Scientist: An exposed tryptophan sits just ahead of the active-site cysteines of thioredoxin, our target, and an 80-residue minibinder is modelled against it.

The target sequence is: MSATIKVTDETWDAEVIQSSEPVLVDFWAEWCPPCVRIAPVLEALAGEYAGKAKIVKLNTDENPALAQKFKVMSIPVLMLFKDGQPVDSLVGAHPKPAITGMLNKAL

The starting binder is: GYSRAARRVIRDMLEALRMMFRAPGYEPSAEDVRQSLLFLARRERRLSDADLSRFERLIEAAESSAELKEVVRELRREAQ

In silico complex, binder last:
């Protein structure tokens, strides 16, 4: 079973907005090679941060309205939500230390 | 011109290019761009064999990210 959680328009409020943990949202698409390349890193981090932060994936092709709402104009974007609000982001592909650095600041 | 399916593929390719080239700190390689465009063309189940072959030929022949962008821009112009 994948440690990352798929989110959609239907599950967004429950998984991201109402989460008691910080939520890292991966805005991605299947046609995006760097998005695909970071997926294993996010799976490892989801396991590592279990109980501390959630890592979720939002497919922008399948959920364009949410991408527009948060002004995701390029992918990949990793956007960190805390208490239902976006508090930080990494635009573009970044190495694991940048991602863990962002997560650790929100814990 | 182009069928509805071909127009959908061209639209998706344009959006993908927009999103790849707008990412700060990321310069897409020609191979990343090529694979993205090929994926989009091959994903459309209603695209005719002739249109798919033409798109693939143009995409494979391009040697740089700039040429790949021009391939898609030309397809858009033909579809208009």
């Amino acid at each position: 079973m994948s440690a990352t959680i798929k989110v959609t328009d239907e599950t967004w409020d429950a998984e991201v907005i109402q989460s008691s943990e910080p939520v890292l949202v991966d805005f991605w698409a299947e046609w995006c090679p760097p998005c695909v390349r970071i997926a294993p890193v996010l799976e490892a981090l989801a396991g590592e941060y279990a109980g501390k932060a959630k890592i979720v994936k939002l497919n922008t092709d399948e959920n364009p309205a949410l991408a527009q709402k948060f002004k995701v104009m390029s992918i990949p974007v990793l956007m960190l939500f805390k208490d239902g609000q976006p508090v930080d982001s990494l635009v573009g592909a970044h190495p694991k230390p940048a991602i863990t650095g962002m997560l650790n600041k929100a814990l | 011109g182009y069928s509805r399916a071909a127009r959908r593929v061209i639209r998706d390719m344009l959006e993908a290019l927009r999103m790849m080239f707008r990412a700060p700190g990321y310069e897409p390689s020609a191979e990343d761009v090529r694979q993205s465009l090929l994926f989009l063309a091959r994903r459309e189940r209603r695209l005719s064999d002739a249109d798919l072959s033409r798109f693939e030929r143009l995409i494979e022949a391009a040697e740089s990210s700039a040429e790949l962008k021009e391939v898609v821009r030309e397809l858009r112009r033909e579809a208009q």

How do the two meet?

Colleague: That tryptophan is the target's Trp31, on a loop, and side chains from the binder's first and second helices gather around it. Nearby, the binder's Asp32 and Arg43 form salt bridges with the target's Arg37 and Asp61, respectively. All the structures and binding changes here are computed, not measured.

Scientist: The first step is Asp32Glu, in the binder's second helix. Besides pairing with Arg37, the aspartate rests against the target's Pro33. Is the substitution harmful or helpful?

Colleague: Very harmful, the prediction says. The variant has no reliable placement on the target. The charge is unchanged, so the extra methylene may fit poorly here. The starting design remains the current lead.

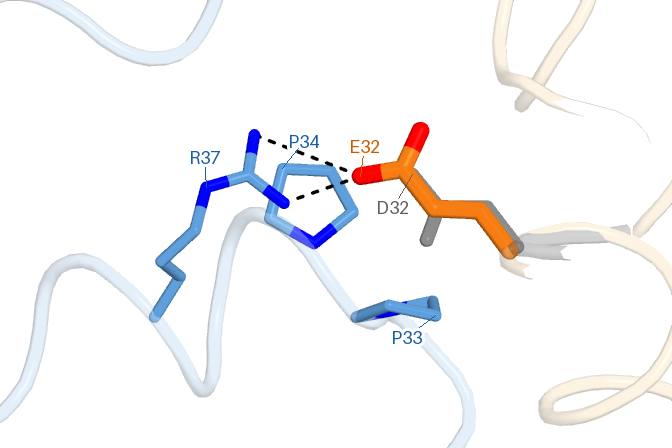
Asp32Glu, with the old side chain in gray, the new one in orange, and the target's Pro33, Pro34 and Arg37 in blue. Here and below, any dashes link polar atoms that lie close in one sampled model; the text counts only contacts that most of the models share.

Scientist: Next come Met19Gln and Phe39Ile together. Met19, in the first helix, touches the target's Trp31, Met73, Ser74 and Ile75, while Phe39, in the second, touches its Glu30 and Trp31. Might this variant be expected to bind more poorly?

Colleague: No; predicted binding is similar, and the pair is not kept. Gln19 reaches only Trp31 and Ser74, Ile39 only Trp31, and the binder's Pro24 leaves the target's Val91. Perhaps it is enough that both new side chains still meet the tryptophan, though opposing effects could also cancel.

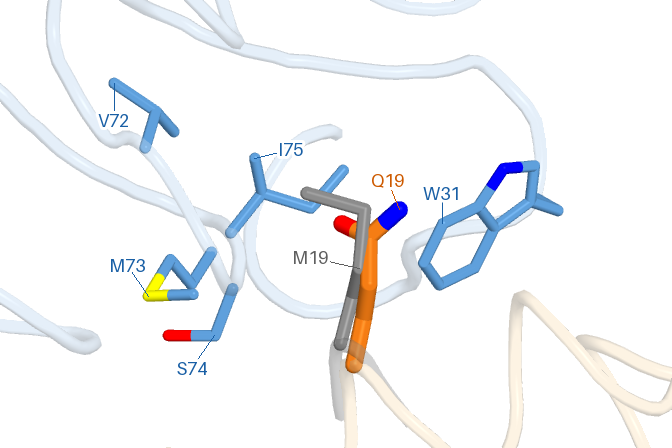
Met19Gln beside the target's Trp31 and its stretch from Val72 to Ile75.

Scientist: Ala16, in the binder's first helix, also lies against Trp31, and Phe39 is back against Glu30 and Trp31. I'd welcome your opinion on whether Ala16Ile with Phe39Tyr pushes affinity up or down.

Colleague: Far down, as modelled, with no trustworthy arrangement of the complex. Both substitutions add bulk near the tryptophan, so crowding is plausible, but I can't assign it to either one.

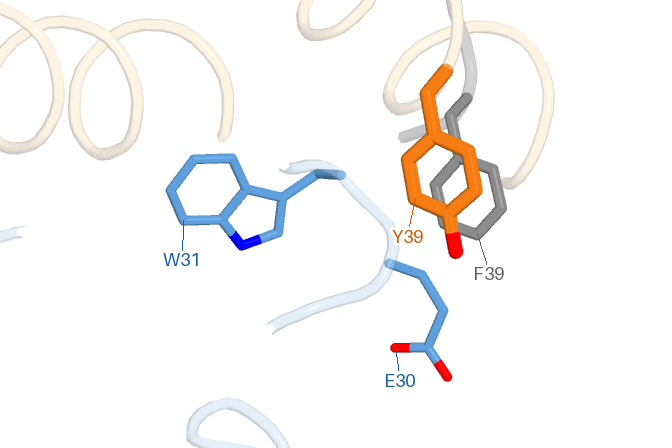
Phe39Tyr with the target's Glu30 and Trp31.

Scientist: Leu40, in the binder's second helix, is another neighbour of Trp31. Does Leu40Gln harm or help?

Colleague: It apparently does great harm to predicted binding, and the binder's position becomes uncertain. Leucine offers the indole ring a nonpolar surface, whereas an amide there would probably give up water without finding a hydrogen-bond partner.

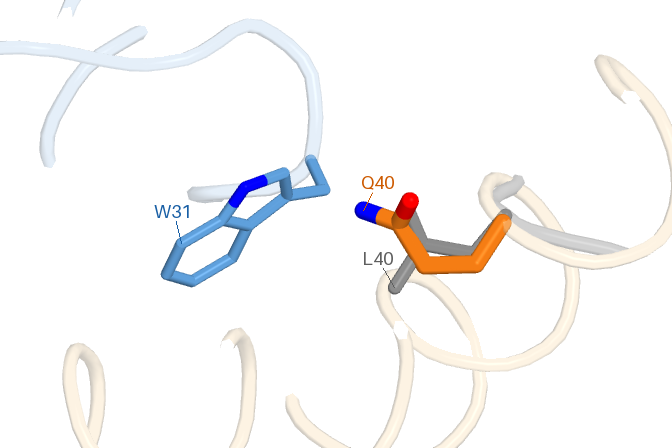
Leu40Gln, laid onto the earlier design's pose, with the target's Trp31.

Scientist: Now Met19Leu with Ser36Asn. Met19 spans Trp31 and the target's Met73 to Ile75. Ser36, in the binder's second helix, touches Trp31 and hydrogen-bonds to its backbone. Should we expect poorer binding?

Colleague: Yes, much poorer binding is expected, and there is no dependable structure to inspect. Asparagine may be too large for the serine's place, or branched leucine may fail to follow methionine's path. This step can't separate the two.

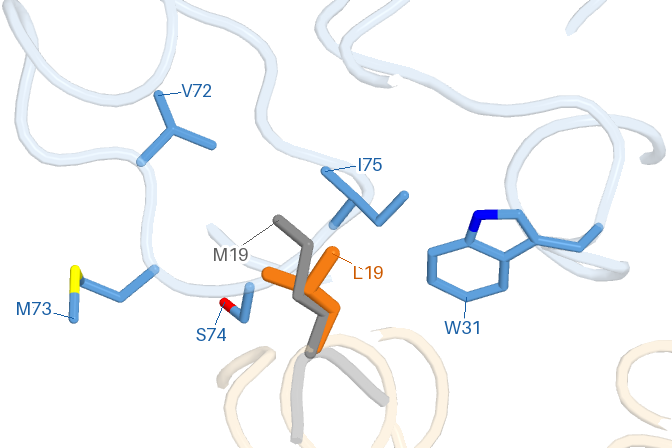
Met19Leu, superimposed on the earlier design's pose, with the target's Trp31 and Val72 to Ile75.

Scientist: Glu15, in the binder's first helix, has no lasting contact with the target. Does Glu15Arg move affinity up or down?

Colleague: Up, by the prediction, so it joins the current lead. The arginine makes no lasting contact either, so the contacts don't explain the gain. Reversing the charge might act at longer range, but that is a guess.

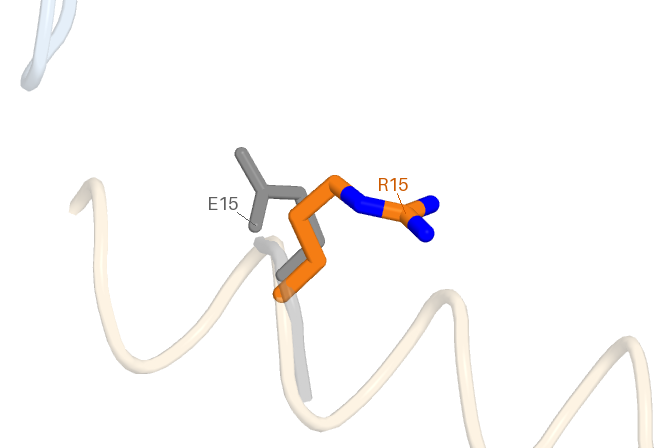
Glu15Arg, with no target residue near enough to draw.

Scientist: On that new lead, take Ala16Val, where the alanine touches Trp31. Harmful or helpful?

Colleague: Harmful, going by the computed binding. Valine still meets Trp31, but the binder's Leu40 loses that residue, and Met19 loses the target's Met73. A side chain that branches so near the backbone may nudge its neighbours out of place.

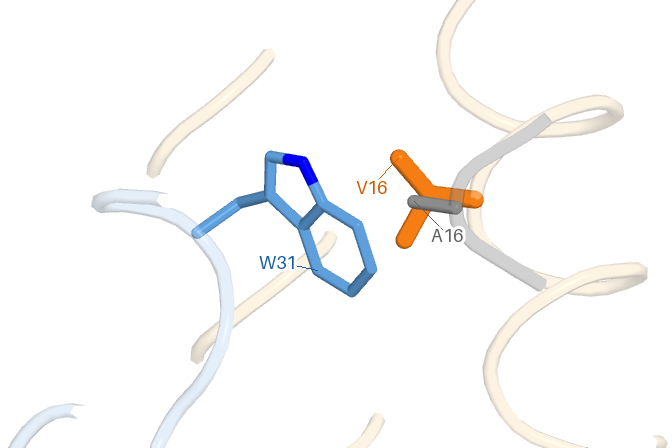
Ala16Val next to the target's Trp31.

Scientist: Ser29 sits in a binder loop and has no stable partner on the target. Might Ser29Pro bind more poorly?

Colleague: No; it is predicted to bind better, and it is carried forward. Proline finds no stable partner either, while the binder's Met19 and Tyr26 lose the target's Met73 and Pro34, respectively. Those changes don't account for a gain. Possibly proline stiffens the loop leading into the second helix.

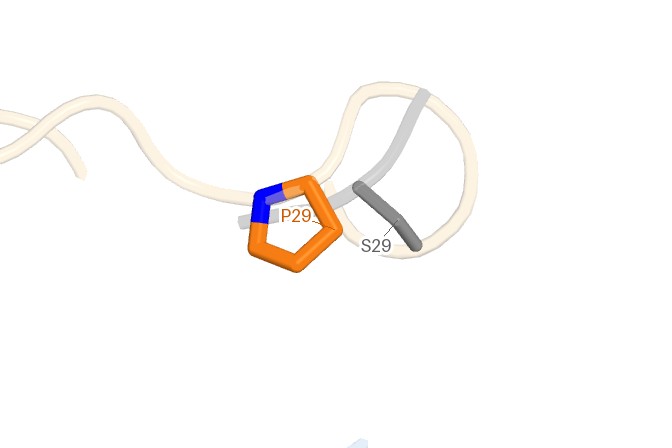
Ser29Pro, with no target residue within drawing distance.

Scientist: Back to the binder's Ala16, against Trp31. What is your view on whether Ala16Lys raises or lowers affinity?

Colleague: Neither, it seems from the prediction, so alanine stays. Lysine keeps the Trp31 contact and adds a salt bridge to the target's Asp61, whose benefit may be spent on ordering a flexible chain. Since long, unbranched lysine is tolerated, valine's trouble probably lies in its shape more than its size.

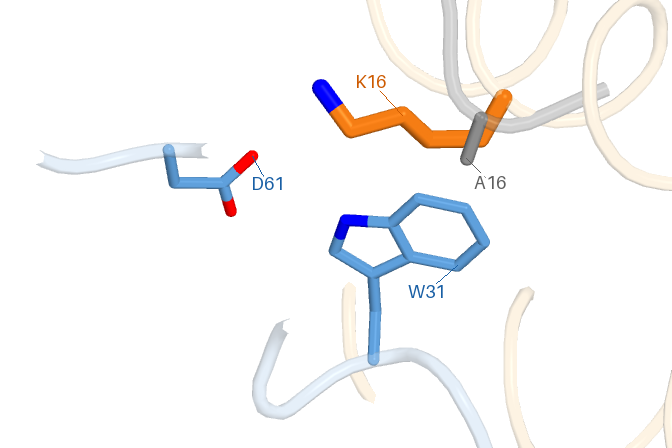
Ala16Lys with the target's Trp31 and Asp61.

Scientist: Phe39Gly removes the binder's ring that lies against the target's Glu30 and Trp31. Is that harmful or helpful?

Colleague: Severely harmful, as computed. Glycine keeps no steady hold on the target. It likely leaves part of the tryptophan uncovered, and it may loosen the helix too.

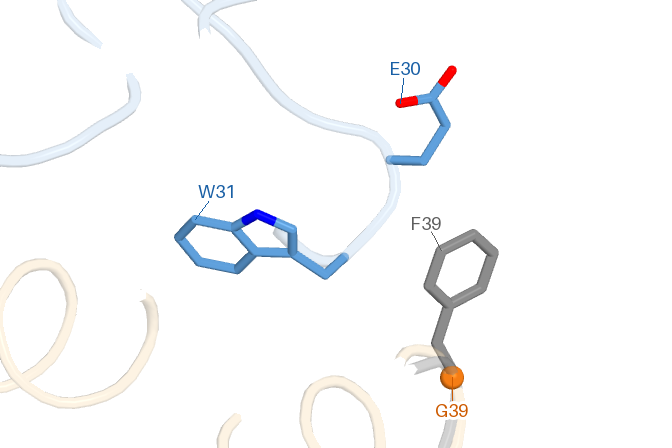
Phe39Gly beside the target's Glu30 and Trp31.

Scientist: In the current lead, Arg22 of the first helix touches the target's Ser74. Would you expect Arg22Ile to weaken binding?

Colleague: No; modelled binding is about the same, and arginine stays. Isoleucine touches Ser74 as well, which suggests that this contact doesn't need a positive charge.

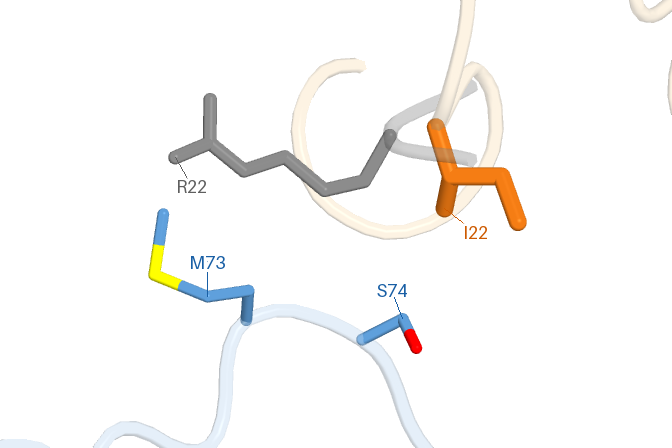
Arg22Ile with the target's Met73 and Ser74.

Scientist: This step combines Ser36Ala and Phe39Val. The serine touches Trp31 and hydrogen-bonds to its backbone, and the phenylalanine meets Glu30 and Trp31. Which way does affinity go?

Colleague: Up, according to the prediction, and both enter the current lead. Ala36 and Val39 each contact Trp31. The hydrogen bond and the Glu30 contact disappear, while the binder's Met19 regains the target's Met73. Compact nonpolar side chains may let the helices settle around the tryptophan, though neither substitution can take the credit alone.

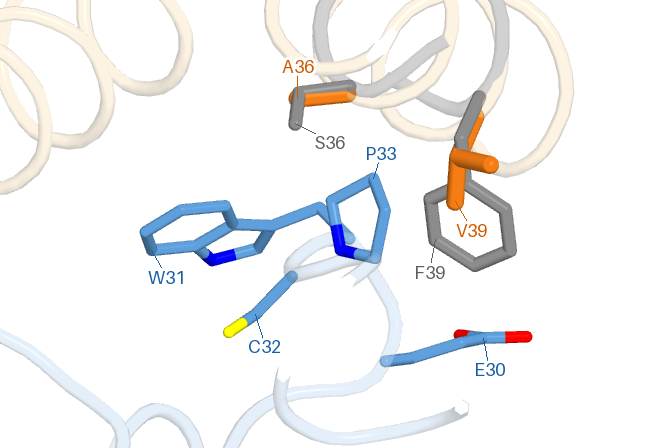
Ser36Ala and Phe39Val with the target's Glu30, Trp31, Cys32 and Pro33.

Scientist: Asp32Glu comes up again, with the binder's aspartate still touching Pro33 and paired with Arg37 on the target. On this lead, does it hurt or help?

Colleague: It hurts predicted binding, though less than before. Glutamate keeps both interactions, so the contacts don't explain the loss. The longer chain may have to adopt a strained shape to make the same bridge.

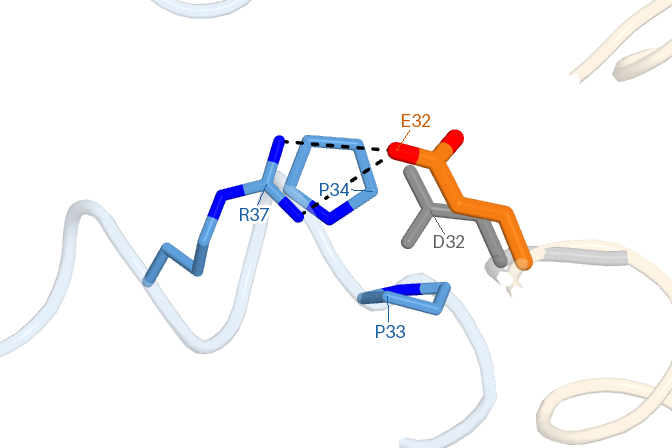
Asp32Glu near the target's Pro33, Pro34 and Arg37.

Scientist: The binder's Met20, in the first helix, and Ala36, in the second, both rest on Trp31. Might Met20Ile with Ala36Met bind more poorly?

Colleague: Yes, far poorer binding is expected. Met36 still touches Trp31, but Ile20 has no consistent contact, and Met19 loses the target's Met73. Isoleucine may lack the reach, or the larger residue at 36 may prop the interface open, or both.

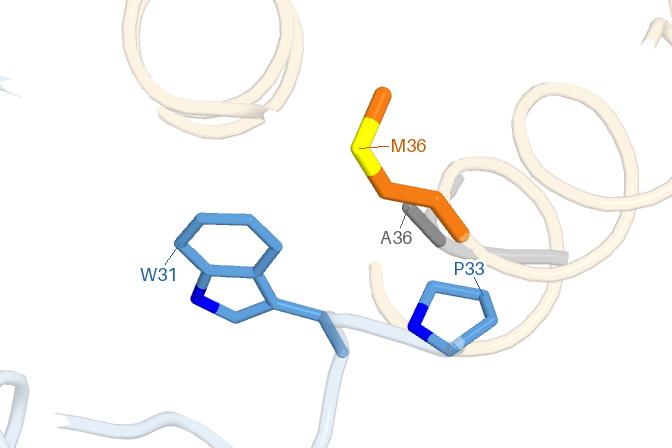
Ala36Met with the target's Trp31 and Pro33.

Scientist: The current lead's Met19 contacts the target's Trp31, Met73, Ser74 and Ile75. I'd like your opinion on whether Met19Glu sends affinity up or down.

Colleague: Sharply down, in the prediction. Glutamate retains only Trp31. Glutamine, of similar size, is tolerated in the earlier pair, so I suspect the cost of placing a negative charge against a largely nonpolar patch, although the surrounding designs differ.

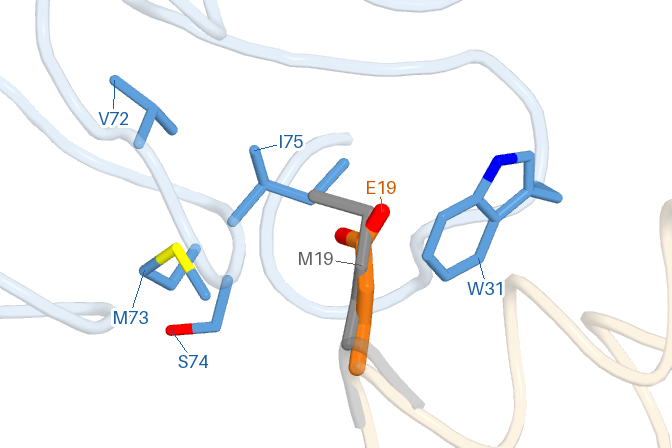
Met19Glu with the target's Trp31, Val72, Met73, Ser74 and Ile75.

Scientist: Now Ala36Phe alone, where the binder's alanine sits against Trp31. Harmful or helpful?

Colleague: Very harmful, the modelling suggests, and no convincing bound arrangement emerges. There is probably no room for a ring. That fits the losses in the pairs containing asparagine or methionine here, and this time the position is isolated.

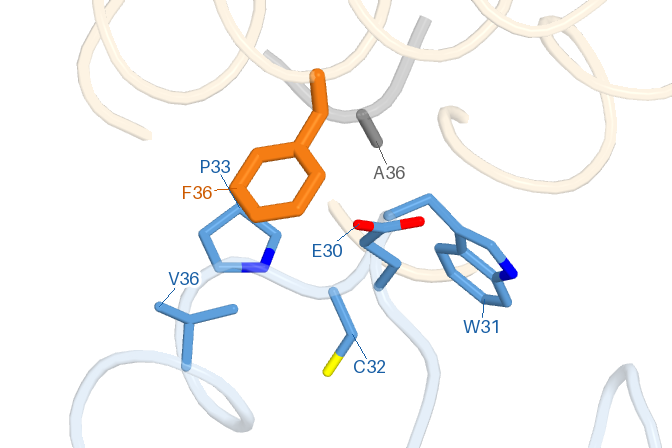
The binder's Ala36Phe with the target's Glu30, Trp31, Cys32, Pro33 and Val36.

Scientist: Ala23 lies in a binder loop, without a persistent target contact. Might Ala23Leu be expected to bind less well?

Colleague: No; similar binding is predicted, and alanine stays. Leucine gains no persistent contact, so its added bulk presumably has nothing to work on.

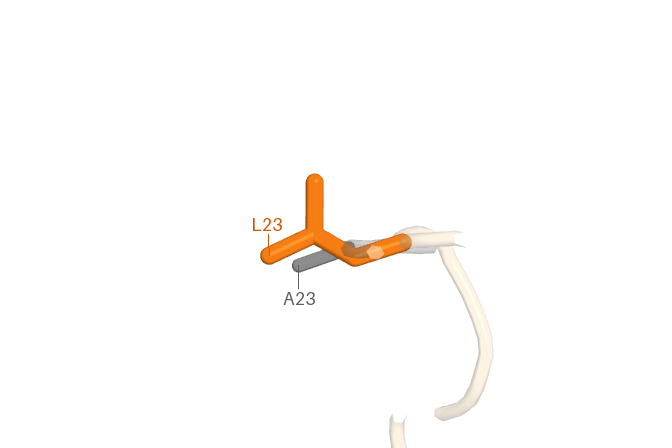
Ala23Leu, with no target residue close enough to show.

Scientist: Which design comes out best overall?

Colleague: The one carrying Glu15Arg, Ser29Pro, Ser36Ala and Phe39Val. It is predicted to bind far better than the start, and its interface is modelled with confidence.

Its sequence is: GYSRAARRVIRDMLRALRMMFRAPGYEPPAEDVRQALLVLARRERRLSDADLSRFERLIEAAESSAELKEVVRELRREAQ

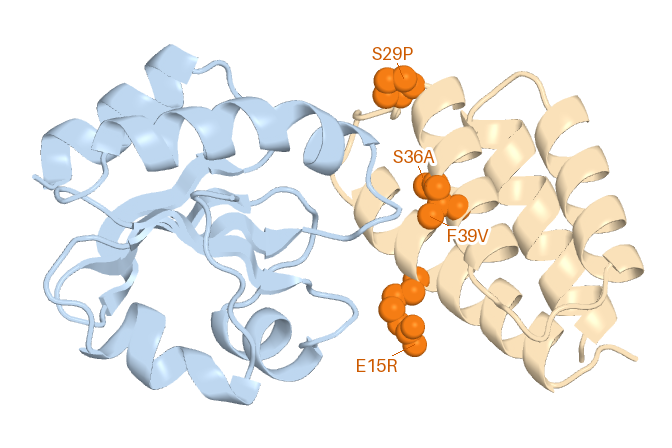
The whole final complex, with the target in pale blue, the binder in pale orange, and side chains that differ from the start as orange spheres.

Scientist: So what does this target want from a binder?

Colleague: The predictions favor a close, nonpolar surround for its Trp31, built from the binder's Ala16, Met19, Met20, Ala36, Val39 and Leu40. Position 36 does best small, and 39 seems to need a nonpolar side chain but not a ring. Met19 also reaches the target's loop from Met73 to Ile75, where the binder's Arg22 touches Met73 but appears replaceable. Aspartate is preferred to glutamate at binder position 32 for pairing with the target's Arg37. The binder's Arg43 still pairs with Asp61, though no step tests it. Away from direct contact, Arg15 and Pro29 are favored in the binder for less certain reasons.

The predictions argue against branching near the backbone at binder position 16, negative charge at 19, bulk at 36, glycine at 39 and a polar amide at 40. An added salt bridge need not help, and a lost hydrogen bond need not hurt; what they appear to favor most is a good fit around the tryptophan.